Designing a nanobody against a phage tail fibre protein

The target is a phage tail fibre protein from Methyloversatilis, possibly just one domain of it. The site is a largely helical surface with a neighbouring loop.

Target sequence: MLSRADKLHAERCERSVQRHMDTVAQSWSYDDMRAACTYADEPAVPQFQAEGAALRAWRSLCWAACYQMLNQTIAAGTPRPSVEEVIAALPPVPSRPEVS

Starting nanobody: EVQLVESGGGLVQPGGSLRLSCAASGRTSSIEAMAWFRQAPGQEREFVAGIFVISGSTLYADSVRGRFTNSRDNSKNTLYLQMNSLRAEDTAVYYCAAVAPDDSDGSSDGSNIVYWGQGTLVTVSS

Modelled complex:
């Protein structure tokens, strides 16, 4: 079903999407996206919980957009999107939640 | 375990307005975010608008910012997309998506599942 070239291309896109998300989490002072997401279940600090939940949901929408695009081009037999095109199709970076 | 049903699509003239609805059912209390995507014929599905349930914060693609408004009615578990100043480029099937935790194995990493609706067609034509 998937060619080796399709698998390698998907891996390139996945790495770039992951790097993009990690950069966003780091701009909010977390070590990376995985670290930020662990705070989604941290009720003791409401600001961290709100930020973690927002980033976790955004991460899921980013993966949905990425895989929908990759899978659709494979199914349609159309040219593979560039890594840049995949990043451009992701949901925009969310604003940090306000917890006053 | 979450079902999404879109409605409100139809034919509208350029410059007109339309309001889409997405009714969520099932385990809706776990939903963390909801979003609209769209797919024009021969195009990839693209993000349109999203809303985070806890904060109420919204996101918009640049192509719709200022024209579309995303909102959610907590009491009805319904997501709305108010579309104003419609253009021919907005013609697409609009899909609702909902983001919920994948709690099937109790992962503390907070993995999420994205549920999709069947879509509702919006046609903008003179």
């Amino acid at each position: 079903m998937l060619s080796r070239a399709d698998k390698l291309h998907a891996e390139r896109c996945e790495r770039s999407v992951q790097r993009h998300m990690d950069t966003v989490a780091q701009s909010w002072s977390y070590d990376d996206m995985r670290a930020a997401c662990t705070y989604a279940d941290e009720p003791a600090v409401p600001q961290f919980q709100a930020e973690g939940a927002a980033l976790r949901a955004w991460r899921s929408l980013c993966w949905a957009a990425c895989y929908q695009m990759l899978n659709q081009t494979i199914a349609a037999g159309t040219p593979r999107p560039s890594v840049e095109e995949v990043i451009a199709a992701l949901p925009p970076v969310p604003s940090r939640p306000e917890v006053s | 375990e979450v079902q999404l049903v879109e409605s409100g699509g139809g034919l509208v003239q350029p410059g007109g307005s339309l309001r889409l609805s997405c009714a969520a059912s099932g385990r809706t209390s776990s939903i963390e975010a909801m979003a609209w995507f769209r797919q024009a014929p021969g195009q990839e599905r693209e993000f349109v608008a999203g809303i985070f349930v806890i904060s109420g914060s919204t996101l918009y693609a640049d192509s719709v910012r200022g024209r579309f408004t995303n909102s959610r009615d907590n009491s009805k578990n319904t997501l709305y997309l108010q579309m104003n100043s419609l253009r021919a480029e907005d013609t697409a099937v609009y899909y609702c998506a909902a983001v919920a935790p994948d709690d099937s194995d109790g992962s503390s990493d907070g993995s999420n599942i994205v549920y999709w609706g069947q879509g509702t067609l919006v046609t903008v034509s003179s």

Numbering runs sequentially along each chain, not by an antibody scheme. All structures and binding effects here are computed; none is measured. Each round edits the template, the best binder so far. The first template has no reliably predicted position on the target.

What happens when binder alanine 35 goes to glycine in CDR1 and aspartate 109 to serine in CDR3? Neither has known contacts. Computed binding goes down, and the template stays. The variant cannot be placed reliably either, so contacts offer no explanation.

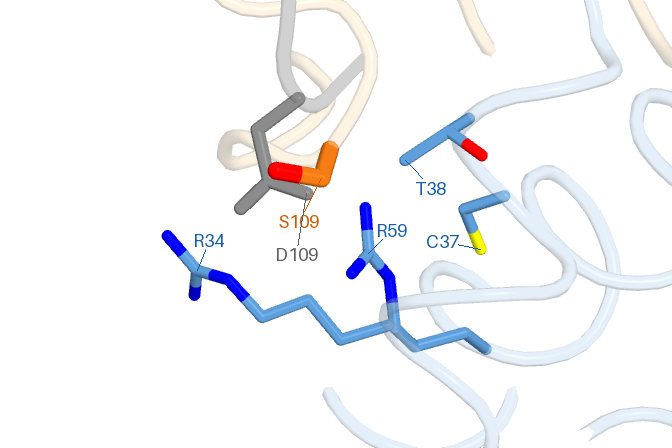
Aspartate 109 to serine near target Arg34, Cys37, Thr38 and Arg59, with the old side chain gray, the new one orange and target residues blue. Each close-up shows one of several predicted models, with close polar atoms joined by dashes; some don't hold up in repeat predictions, and the text doesn't count them.

How about valine 99 to tyrosine with asparagine 112 to leucine? These CDR3 residues also lack established partners. The pair is less likely to bind, by the model, and is dropped. Placement remains uncertain, and the two effects cannot be separated.

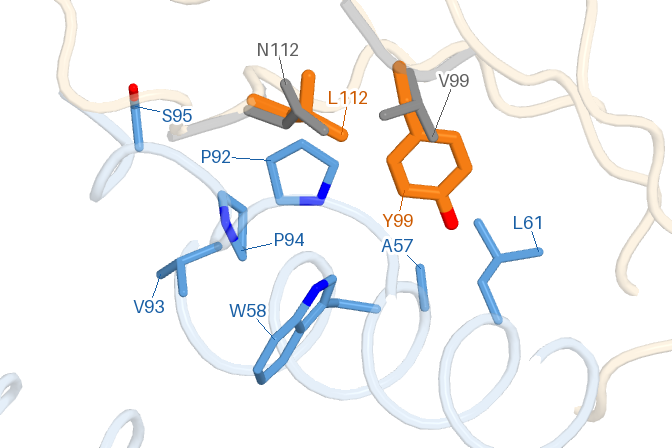
Valine 99 to tyrosine and asparagine 112 to leucine near target Trp58, Leu61 and Pro94, with the old binder laid onto the new pose.

What does aspartate 109 to glycine do alone? With no defined contact beforehand, removing this acidic side chain leaves computed binding about level. The template is unchanged, and there is still no dependable pose to interpret.

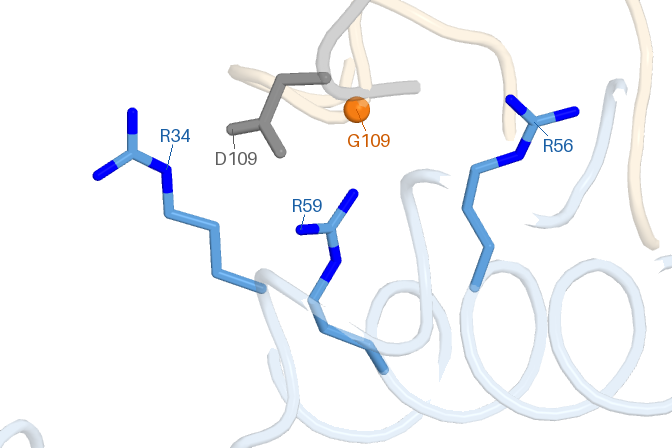
Aspartate 109 to glycine near target Arg34, Arg56 and Arg59.

And asparagine 112 to aspartate? The asparagine has no known partner. This edit brings a predicted gain and enters the template. A credible pose appears, with binder Asp112 lying against target Arg56 in a salt bridge. The two side chains are similar in shape, so the added negative charge probably supplies the benefit.

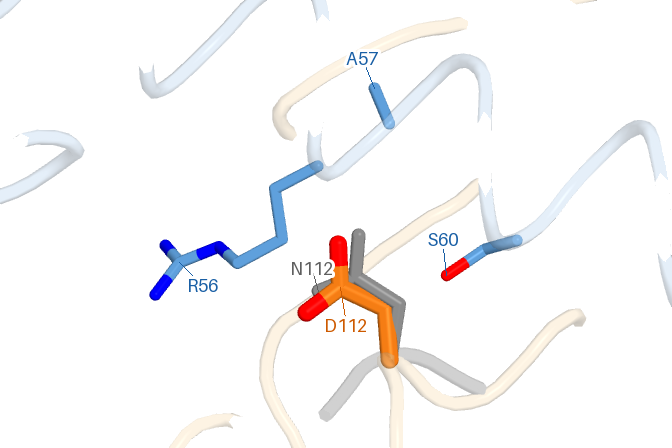
Asparagine 112 to aspartate beside target Arg56, Ala57 and Ser60.

What follows from glutamate 32 to aspartate in CDR1? The glutamate also forms a salt bridge with target Arg56. Computed binding goes up, and the edit is kept. The bridge survives, and binder Ile54 meets target Gln49, while binder Phe37 and Glu44 leave target Ala65 and Thr73. The shorter acid may hold the same charge pair with less flexibility to give up.

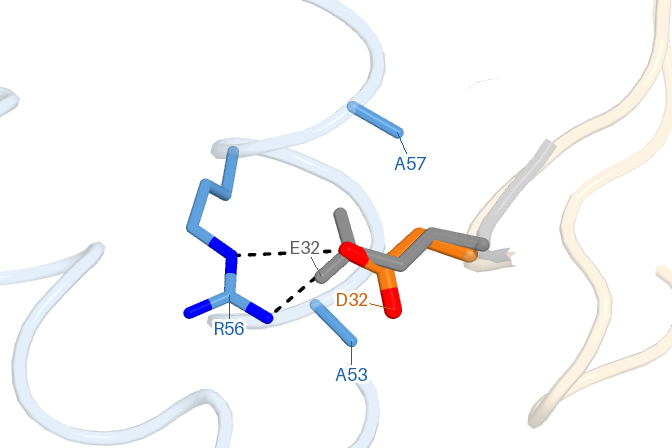
Glutamate 32 to aspartate beside target Ala53, Arg56 and Ala57.

How do phenylalanine 52 to arginine and valine 99 to threonine fare together? Phe52, in CDR2, rests on target Ala54, Ala57, Trp58 and Pro94, and Val99 on target Ala57 and Leu61. A large predicted loss rules the pair out, and the pose becomes unreliable. Putting a charge on that nonpolar patch is a plausible cause, though neither edit is isolated.

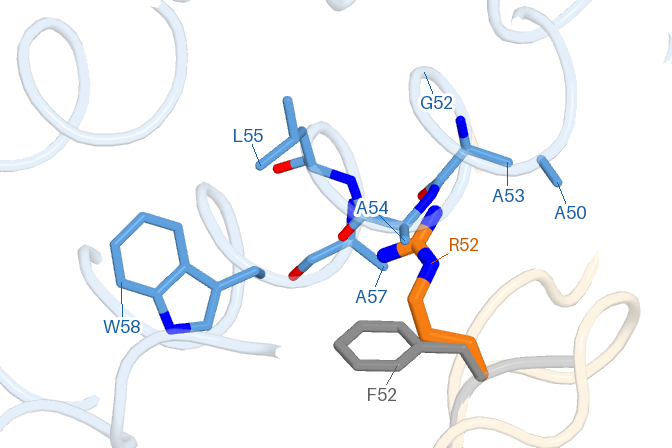
Phenylalanine 52 to arginine near target Ala54, Ala57 and Trp58, with the variant laid onto the earlier pose.

What comes of alanine 35 to isoleucine? The alanine touches target Leu61. The edit is expected to hurt badly and is discarded. No trustworthy pose remains, suggesting that a branched side chain needs more room than Leu61 leaves.

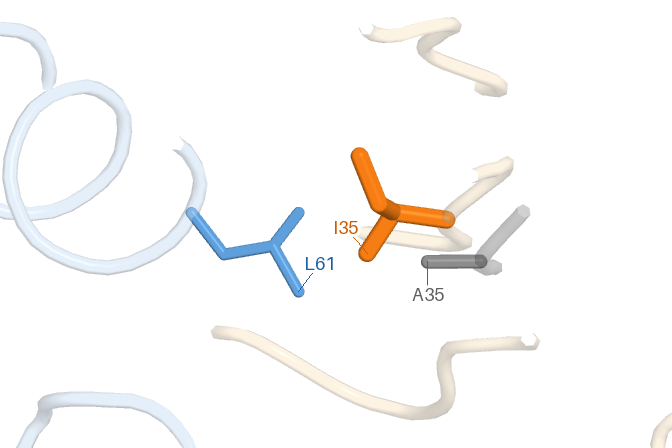
Alanine 35 to isoleucine beside target Leu61.

What about aspartate 32 to asparagine? The aspartate pairs with target Arg56. Computed binding goes down, so Asp32 stays. Asparagine only grazes target Ala53, Arg56 and Ala57; binder Phe37 regains target Ala65, and binder Ile54 loses target Gln49. Since size hardly changes, the missing charge is the likely reason.

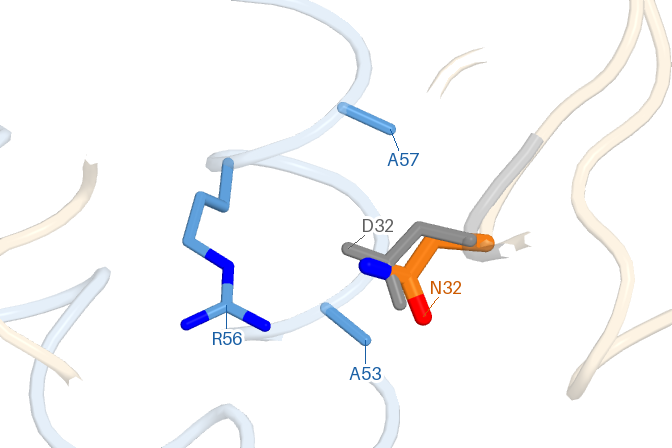
Aspartate 32 to asparagine beside target Ala53, Arg56 and Ala57.

How does valine 99 to tryptophan affect things? Valine sits against target Ala57 and Leu61. The variant is far less likely to bind, by the model, and is set aside. It has no settled pose, perhaps because the large ring cannot fit against the helix.

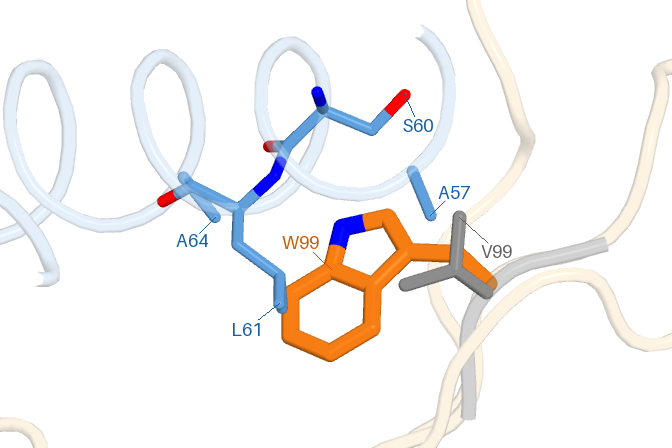
Valine 99 to tryptophan near target Ala57, Ser60, Leu61 and Ala64, with the variant laid onto the earlier pose.

What if aspartate 32 goes to threonine and valine 99 to glutamate? The former bridges to target Arg56, and the latter contacts target Ala57 and Leu61. Computed binding goes down steeply, and the template stands. The pose is no longer dependable. Removing a charge pair and putting an acid against nonpolar residues could both contribute.

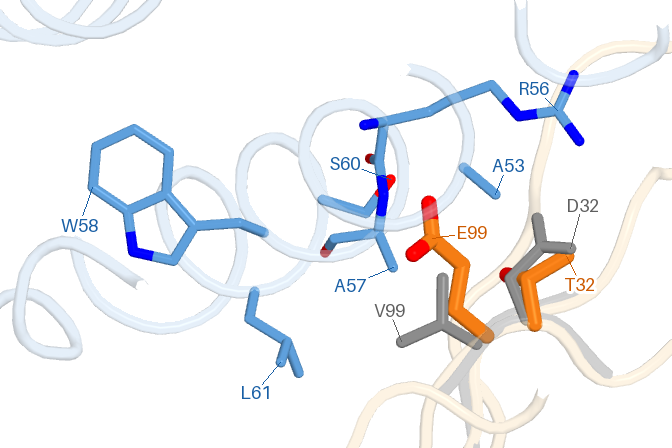
Aspartate 32 to threonine and valine 99 to glutamate near target Arg56, Ala57 and Leu61, with the variant laid onto the earlier pose.

What do phenylalanine 52 to tyrosine and aspartate 109 to glutamate bring? Phe52 covers the patch around target Trp58, while Asp109 only brushes target Arg59. The predicted loss is large, and neither edit is retained. The model cannot place this variant firmly. Tyrosine's hydroxyl may suit the nonpolar patch poorly, but the glutamate cannot be excluded.

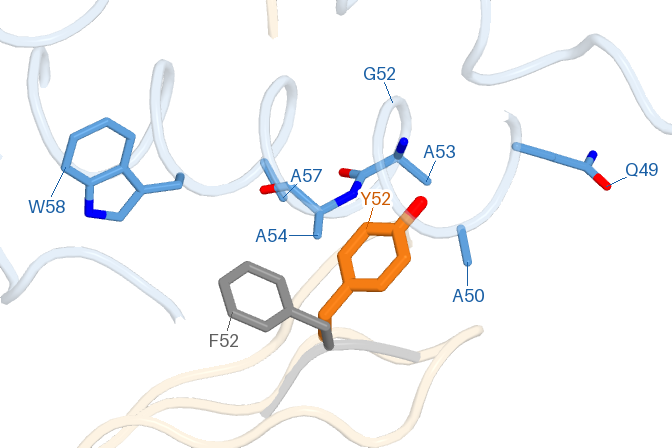
Phenylalanine 52 to tyrosine near target Ala54, Ala57 and Trp58, with the variant laid onto the earlier pose.

Where does valine 99 to leucine lead? Again the valine's partners are target Ala57 and Leu61. This is expected to hurt greatly, so valine stays. Leucine keeps both partners and adds target Ser60, and binder Gly110 gains a backbone hydrogen bond to target Arg59. These contacts do not explain the result, though leucine's extra length may strain the fit.

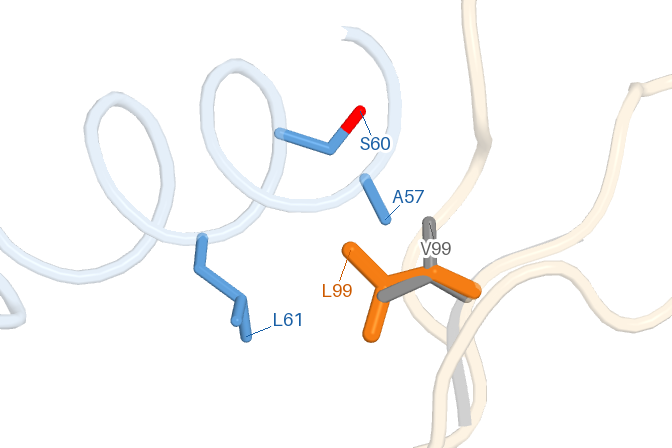
Valine 99 to leucine beside target Ala57, Ser60 and Leu61.

How about aspartate 32 to glutamine with glycine 110 to tryptophan? Asp32 pairs with target Arg56, and Gly110, in CDR3, lightly touches target Arg59. Computed binding goes down sharply, and both edits are dropped. No reliable pose emerges; lost charge, added bulk or reduced loop flexibility could be responsible.

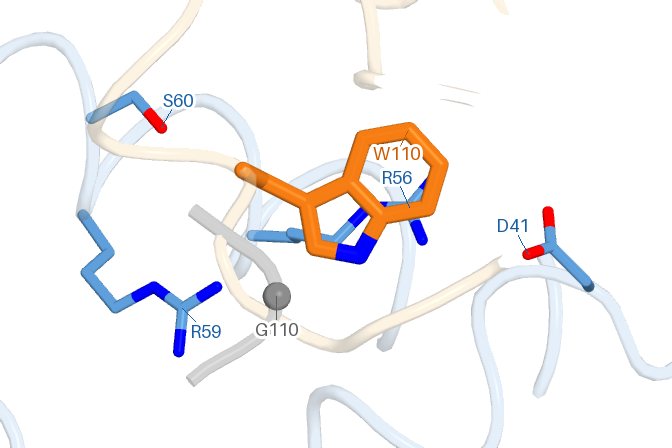
Glycine 110 to tryptophan near target Asp41, Arg56, Arg59 and Ser60, with the variant laid onto the earlier pose.

What results from valine 99 to threonine with valine 114 to alanine? Val99 meets target Ala57 and Leu61, while Val114, also in CDR3, meets target Ser60 and Ala64. The pair gives a large predicted gain and becomes the template.

The pose shifts. Thr99 now lies on target Ser60 and Leu61, and Ala114 on target Ala64. Binder Ala33 reaches target Leu61, binder Pro101 reaches target Arg56, and binder Phe37 moves from target Leu61 to Ala65. Binder Ile54 leaves target Gln49 and Ala50. Less bulk at 114 and a polar group near Ser60 may let the helix seat better, but neither edit earns the credit alone. Thr99's earlier appearance, in a large predicted loss, now casts more suspicion on its companion there, Arg52.

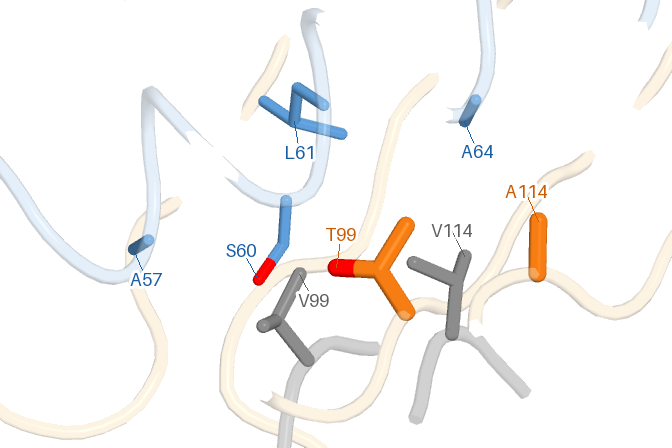
Valine 99 to threonine and valine 114 to alanine beside target Ala57, Ser60, Leu61 and Ala64.

What happens with aspartate 32 to serine and alanine 114 to glycine? In this template Asp32 touches target Ala57 and hydrogen-bonds to target Ser60, while Ala114 rests on target Ala64. The variant is much less likely to bind, by the model, and is not kept. Its placement is uncertain, possibly because trimming these side chains removes both polar and nonpolar support.

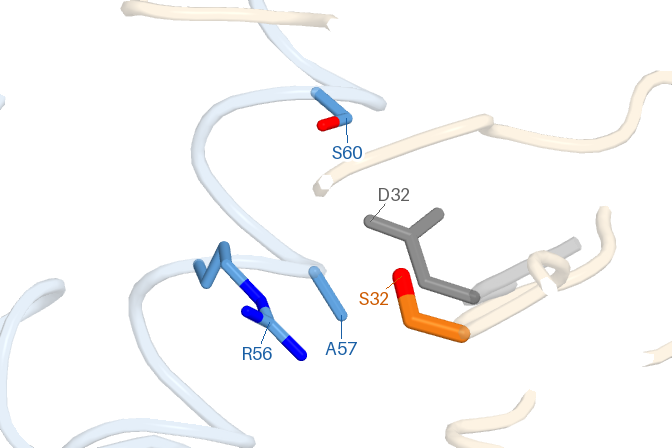
Aspartate 32 to serine near target Arg56, Ala57 and Ser60.

And leucine 59 to histidine with aspartate 105 to tyrosine? Leu59, in CDR2, lies on target Pro92 and Pro94; Asp105, in CDR3, skims target Arg34. A large predicted loss leaves the template in place. Histidine keeps only Pro94, and tyrosine finds no steady partner, although binder Asp112 gains a salt bridge to target Arg59 and a hydrogen bond and packing with target Ser60. Poorer coverage of the prolines may contribute, but the edits are not separated.

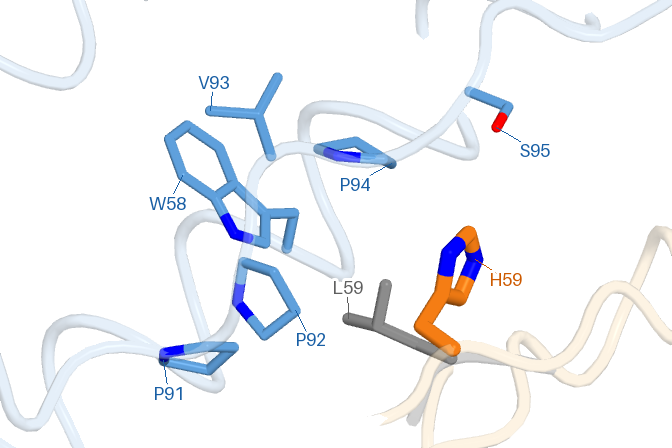
Leucine 59 to histidine beside target Trp58, Pro92 and Pro94.

What does leucine 59 to phenylalanine do? The leucine spans target Pro92 and Pro94. Computed binding goes down, and leucine is retained. The ring holds Pro92 but trades Pro94 for target Leu61, while binder Ile113 adds target Tyr67. Like histidine, it misses one of the prolines, suggesting that leucine's shape matters as well as its hydrophobicity.

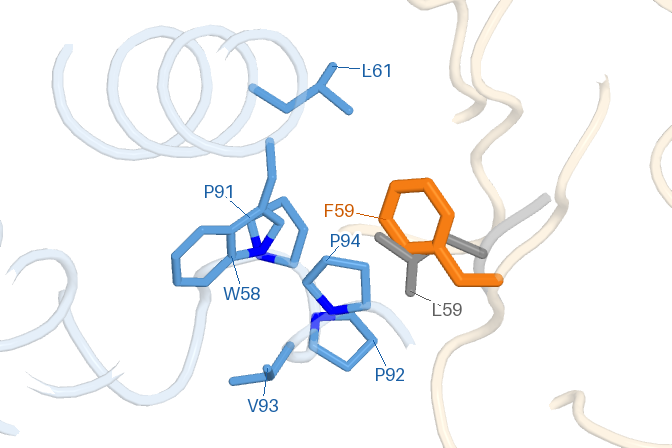
Leucine 59 to phenylalanine beside target Leu61, Pro92 and Pro94.

The best design overall comes from round 14 and carries Asp32, Thr99, Asp112 and Ala114. Its predicted binding is far above the starting design's, and its interface is modelled with confidence.

Final nanobody: EVQLVESGGGLVQPGGSLRLSCAASGRTSSIDAMAWFRQAPGQEREFVAGIFVISGSTLYADSVRGRFTNSRDNSKNTLYLQMNSLRAEDTAVYYCAATAPDDSDGSSDGSDIAYWGQGTLVTVSS

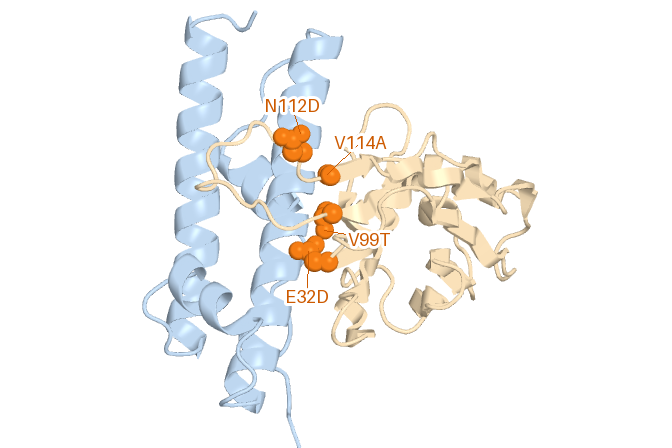
The final complex, with the target pale blue, the binder pale orange and side chains that differ from the start as orange spheres.

What does this target want? The predictions favor compact side chains facing its helix from Ala57 to Ala64: binder Ala35, and Thr99 together with Ala114. They favor nonpolar cover beside it, with binder Phe52 on the target's Trp58 patch and binder Leu59 across target Pro92 and Pro94. Binder framework residues Phe37, Gln39, Glu44, Arg45, Phe47 and Trp116, along with Ser108 and Ile113 in CDR3, extend the modelled interface but are untested.

Aspartate is favored at binder positions 32 and 112, though neither keeps its salt bridge to target Arg56 in the final pose, where Asp32 hydrogen-bonds to target Ser60. The predictions argue against extra bulk at binder positions 35 and 99, removing the charge at 32 and rings at 59, and, less certainly, against polar replacements at 52. Added contacts alone are a poor guide to computed binding.